The surface our binder covers is a helix and the turn that follows it, where a leucine and a phenylalanine sit among charged side chains, with loops alongside. It belongs to a glycosyl transferase family 1 domain-containing protein from an Acidobacteriota bacterium, and the binder is a nanobody. Every structure and outcome here is a computational estimate, and none has been measured.

Here is the target: MPSSFVSRPQVPRPRGAPFTLLWVGRMQPRKALPLALEVLAETKDLNARLLIAGEGEMRGGWENYAKRLNLGDKVEFLGQIPWNEMCRLYQSADALLFTSLRDSFGTQVLEAMGHSLPILTLDHQGVGTFVPSAAGIKVPVTSPRQTLAGLADGIRRLALFPKERRKMGQAALAYAQTQTWERRAERMSNLYAEVHAHSSSS

And here is the starting nanobody: QVQLQESGGGLVQAGGSLRLSCAASGYTSSDLFVGWYRQAPGKEREFVAAISSSGGATYADSVKGRFTISRDNAKNTVYLQMNSLKPEDTAVYYCAAADITEIDSEYWGQGTQVTVSS

Computed backbone of the complex, before any changes:
């Protein structure tokens, strides 16, 4: 459930400011941060950077992989970010890059949408079903090379077309707001039905 | 400065085909990320298809399987082949392009009308 809902002001990007991608997650193999690093390497000609929030067993290996890809200052491993600072991190980014290979739902995805962030993700039955097409770019999972190229094209589409990017962010915010209220209402309705059913059976 | 000229729009019956062209000038088309967007009367402009400098293509769900985007770098031209057209495809179609290295660098054509009669 998103902790806050934030509209983004439509102001010009400061000269020289990078397009900022955000990755958030525990550093476990299925979260596939290496895919995000490879995508950034495919777009080195773009003034883009990747902020990485989270910790986990894979951090050391993934930092070494980023070095082998020669990503330099384009990548920043931020470590564990306190909850009260995550809102500012979401607000500082231009898009969320979600590379998990097997997740039905990601709280960071809903949180990012609550901060008007468009979502760039893989189009699989989990998170791909959850994210509306209006709120982001969902890349088909095909061959590894084609999937990587699709994510790179997604980064360029978001970075190069600011009107579309902002519209996706607005759609993301609108969706997140309806999900919170609908989920709460549905949960309470289901709990009531469950209590009533158990009372009837006793 | 990038200039984009769309062509190929017109009136066609449902089930028919059209091929839109977007000719780029002022830049080599291989340095551009190019997309097609459309806007129906009373609706907001929506994404249709895009092609990267490397030839990778992406499509909106509503047109996938019916539309094909392609690039001819020798002619600095991007095409949108539209098959199995439906009345819902009626819109002004815009070519949009951006330098692949420049954030917030979008350029837009004037648009071409596509009308699909039932």

We number sequentially along each chain, without an antibody numbering scheme, and mutations are always in the binder. At the start, binder F33, A96 and A98 gather around the hydrophobic patch of target L160 and F161. CDR3 runs along that turn, while framework Y37 and E44 reach target E164 and K167.

We begin with S54G/I100T/I103V, which ranks better than the start. In CDR3, the smaller valine keeps its contacts with target R13, F19 and N47 and gives up P18 and A159. The backbone hydrogen bond from binder position 100 to target R156 survives, and position 54 in CDR2 has no steady partner either way. These contacts don't explain the gain. All three mutations enter our baseline, the best design so far, on which each new step is built.

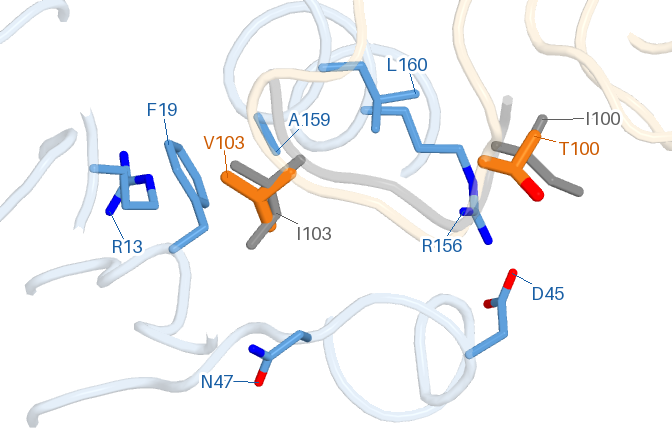
I103V and I100T near target R13, F19, N47 and R156, with old side chains gray, new ones orange and target residues blue. Each close-up shows one of several predicted models, with close polar atoms joined by dashes; the text follows the consensus of the predictions, so the two can differ.

Next comes F33H/D104N, and it ranks far worse. In the baseline, F33 of CDR1 rests against target R156, R157, L160 and F161, while binder D104 forms salt bridges with target R13 and R165. The variant cannot be placed reliably, so we can only infer that a more polar ring, the lost charge, or both are costly.

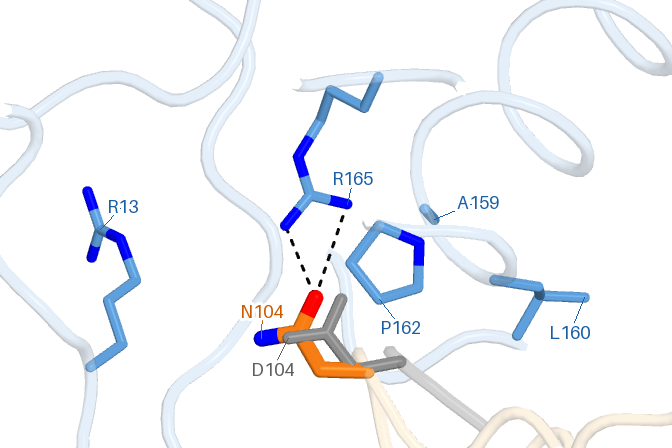
D104N with target R13 and R165.

With T101D/S105A, the modelled interaction gets much weaker. Binder T101 lies against target D45, whereas aspartate hardly reaches it, plausibly because like charges repel. Further along CDR3, positions 105 and 106 both lose their main-chain hydrogen bonds to target L160.

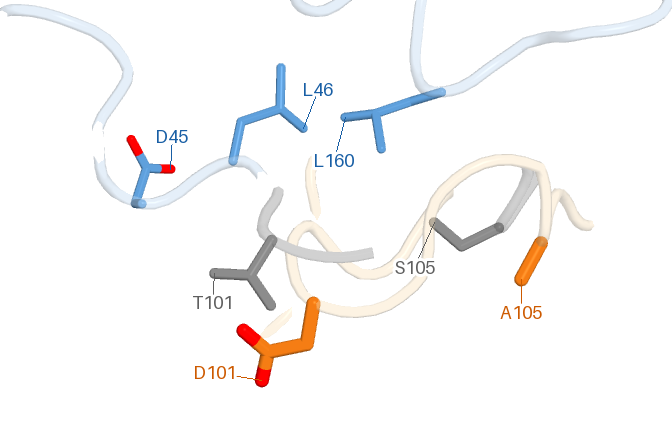
T101D and S105A beside target D45, L46 and L160.

The calculation strongly disfavors G56W/S105G/E106V. In the baseline, binder S105 and E106 bond to the backbone of target L160, and E106 also lies along F161, P162 and K163. No dependable complex emerges for the variant. Flexible glycine and branched valine may disturb this stretch, or tryptophan may crowd CDR2.

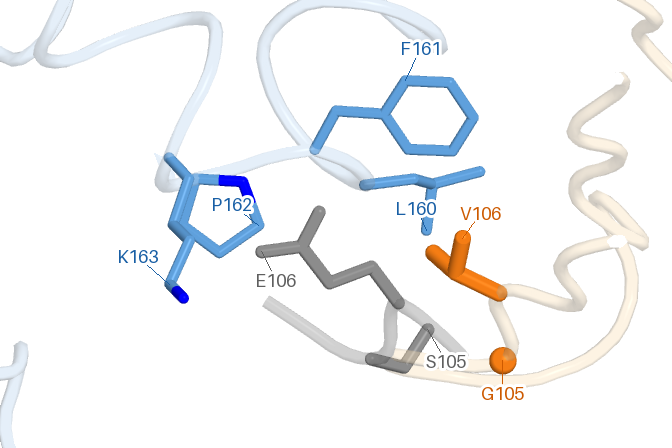
E106V and S105G with target L160 through K163.

Now take G56S/D99I, which makes the modelled interaction stronger. Glycine 56 in CDR2 only grazes target D153, but serine hydrogen-bonds to it, a natural pairing for a small hydroxyl and a carboxylate. Position 99 in CDR3 stays at the fringe of target L160. The new bond is the likelier explanation, though the two mutations are not separated. Both join the baseline.

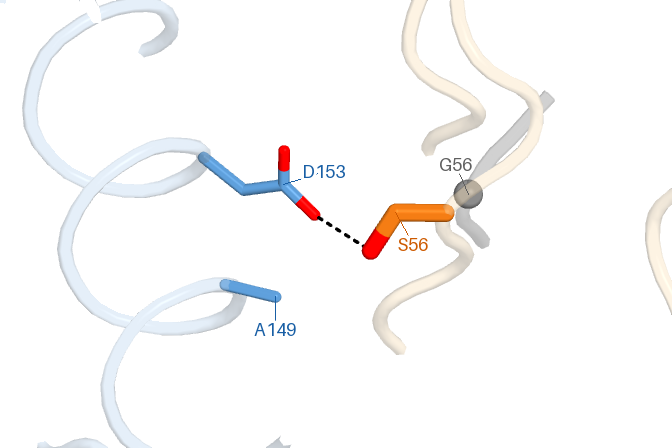
G56S near target A149 and D153.

T58I/T100S/S105D ranks far below this new baseline. Isoleucine in CDR2 makes fuller contact with target D153, but binder position 100 trades its bond to target R156 for one to N47. Binder D105 has no steady contact, and neighboring E106 also loses its bond to target L160. CDR3 appears to have slipped.

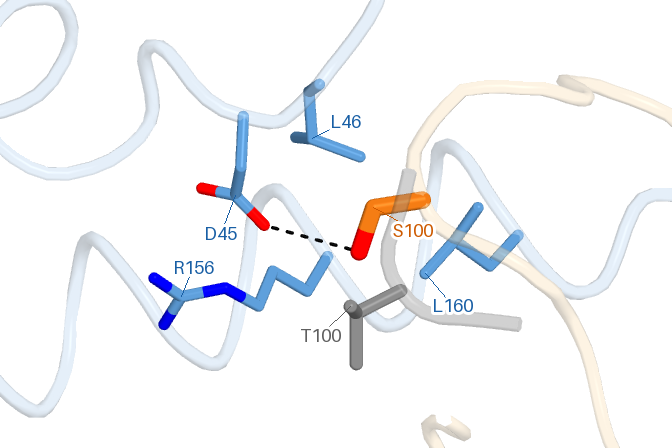
T100S among target D45, L46, R156 and L160.

Our next step, A98V/S105G, is heavily disfavored by the calculation. Binder A98 nestles against target L160 and F161, where valine may be too bulky, and glycine could loosen CDR3. With no trustworthy placement of the variant, both remain inferences.

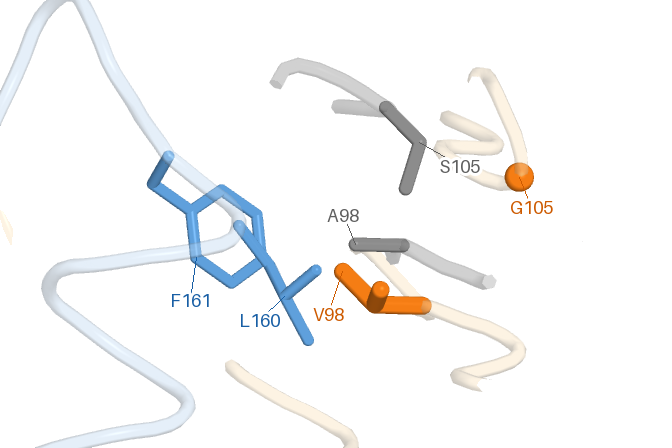
A98V and S105G with target L160 and F161.

G54K/G55D, in CDR2, is favored by the calculation. Neither glycine has a steady target contact. Afterwards, the lysine just brushes target E42 and the aspartate still has no partner. Attraction between lysine and glutamate might help, but the contacts explain little. We carry both mutations forward.

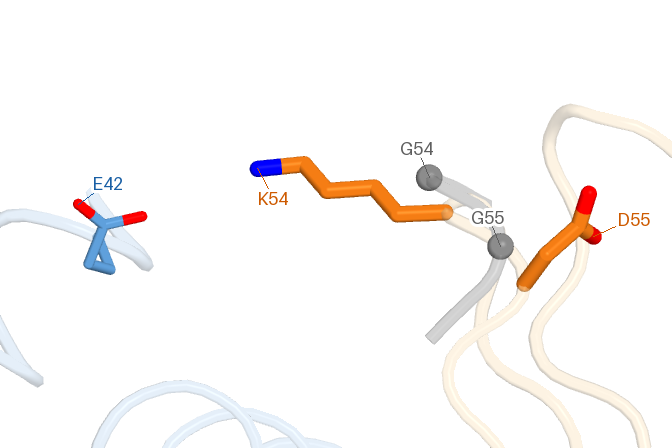
G54K and G55D near target E42.

For S52A/T101H/S105G, the ranking is far worse. Binder position 52 remains peripheral, histidine only skims target D45 and N47, and glycine loses the serine's backbone bond to target L160. Elsewhere, binder A98 leaves target F161 and binder T100 loses its bond to R156, suggesting that the disturbance spreads through CDR3.

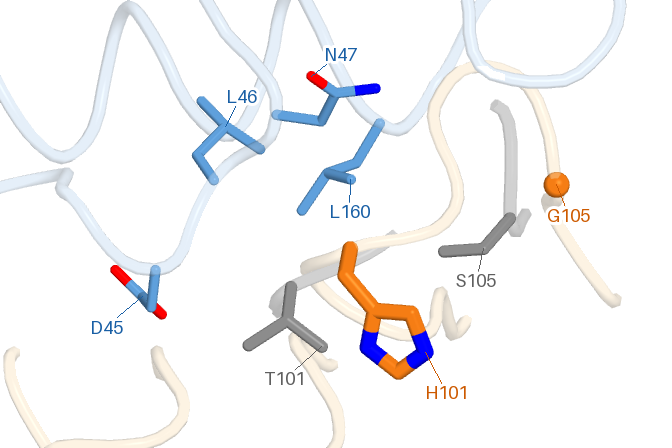
T101H and S105G beside target D45, N47 and L160.

S52R/E102L greatly weakens the modelled interaction. Before and after, position 52 in CDR2 makes only glancing contact with target D153, as does position 102 in CDR3 with target L46 and L160. The contacts leave this result unexplained. Notice, though, that an arginine near an aspartate does not automatically make a salt bridge.

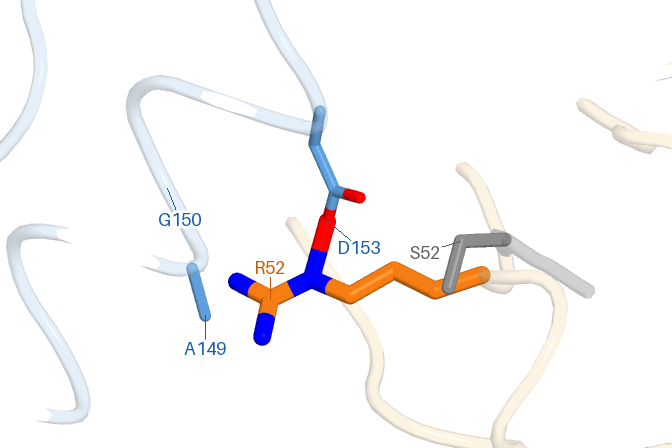
S52R near target A149, G150 and D153.

Then we have F33Y/A97M, which ranks worse. Tyrosine keeps the ring's contacts and adds a hydrogen bond to target D153, as does binder T58, but binder S56 loses its own. Binder V103 also parts from target L46, while position 97 stays marginal to F161. The new bonds may simply displace a useful existing one, although methionine could also be responsible.

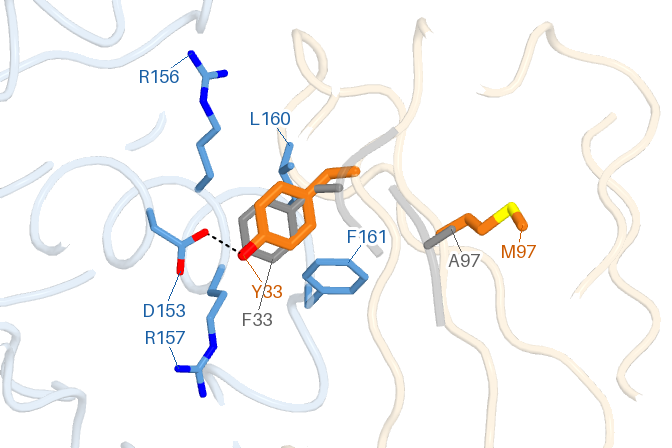
F33Y and A97M with target D153, R156, R157, L160 and F161.

F33W/S56N ranks much worse than the baseline. Tryptophan still covers target R156, R157, L160 and F161 but loses D153, and asparagine fails to keep the serine's bond to that aspartate. Binder E106 gains a salt bridge to target K163 while losing its bond to that residue's backbone. Larger side chains seem to fit this corner poorly.

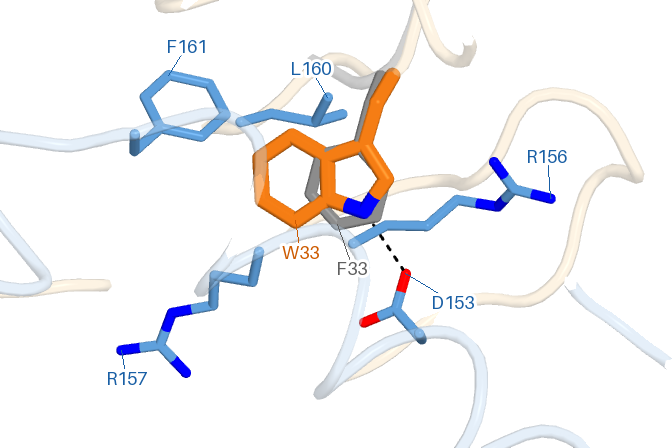
F33W with target D153, R156, R157, L160 and F161.

The step S56N/D104F/E106W is strongly disfavored by the calculation. Aromatic rings replace the CDR3 acids that engage target R13, R165 and K163, and the serine that bonds to target D153 goes too. The resulting arrangement is too uncertain to read, but phenylalanine cannot supply the aspartate's salt bridges.

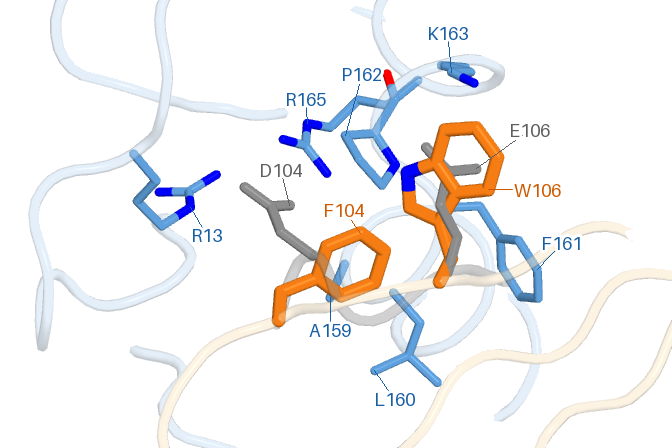
D104F and E106W laid onto the earlier design's pose, with target R13, F161, K163 and R165.

With S56H/A98P, the modelled interaction is far weaker, and the nanobody finds no reliable position. Histidine may be too large beside target D153. Proline restricts the backbone and could reshape CDR3 where alanine meets target L160 and F161.

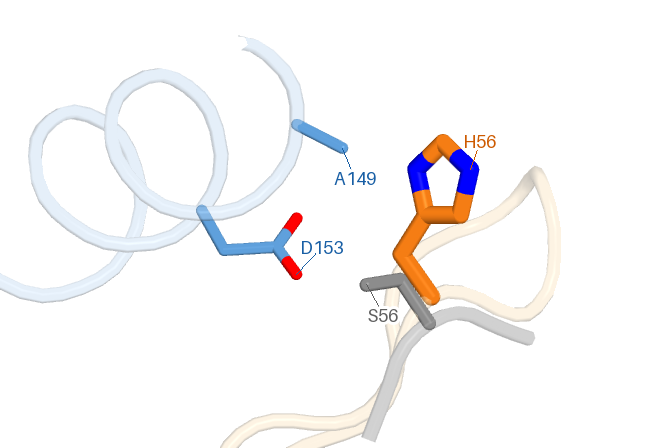
S56H near target A149 and D153.

S56T/D104I/S105R ranks far worse. We have no credible complex to inspect, but isoleucine removes the charge paired with target R13 and R165, and arginine adds a positive charge near this already basic region. Threonine keeps a hydroxyl, though we cannot tell whether it reaches target D153.

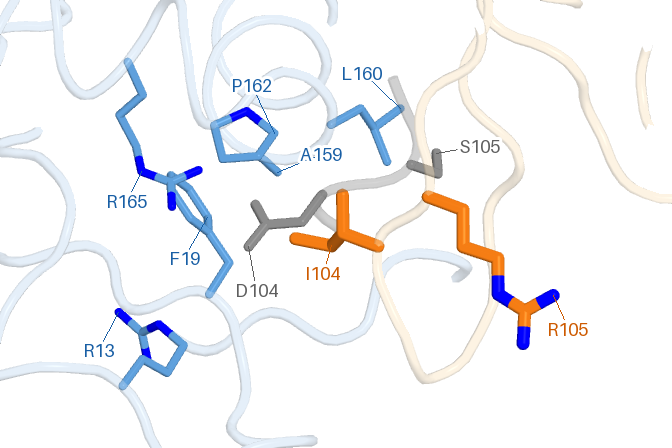
D104I and S105R with target R13, L160 and R165.

The best design overall therefore carries S54K/G55D/G56S/D99I/I100T/I103V relative to the start. It ranks far better than the starting nanobody, and its interface is predicted with confidence.

Here is its sequence: QVQLQESGGGLVQAGGSLRLSCAASGYTSSDLFVGWYRQAPGKEREFVAAISSKDSATYADSVKGRFTISRDNAKNTVYLQMNSLKPEDTAVYYCAAAITTEVDSEYWGQGTQVTVSS

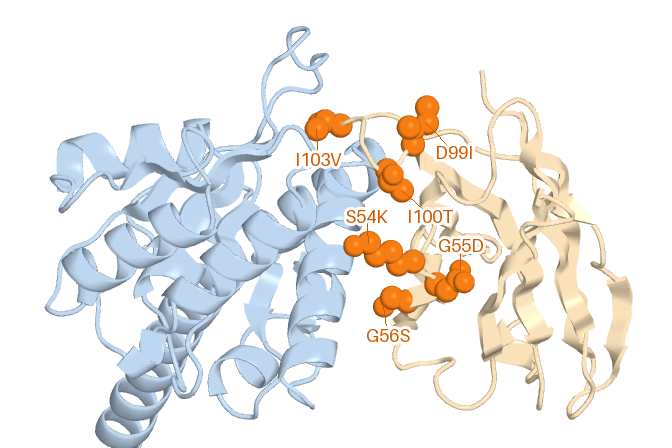
The whole final complex, target pale blue and binder pale orange, with side chains that differ from the start as orange spheres.

So what does this target want from a binder? Mutations always come in groups here, so each single preference is an inference. Over target L160 and F161, the predictions favor phenylalanine at binder position 33 and small alanine at 98. They favor serine at 56, bonding to target D153, and accommodate threonines at 100 and 101 and a compact valine at 103. Framework Y37, E44 and F47 add contacts whose importance goes untested.

Along the target's turn, the predictions favor keeping binder D104, S105 and E106: an acid for target R13 and R165, followed by a stretch that pairs with the backbone of L160. Every step that alters this trio ranks far worse. The calculation also argues against extra bulk at binder positions 33, 56 and 98, and against an acid facing target D45.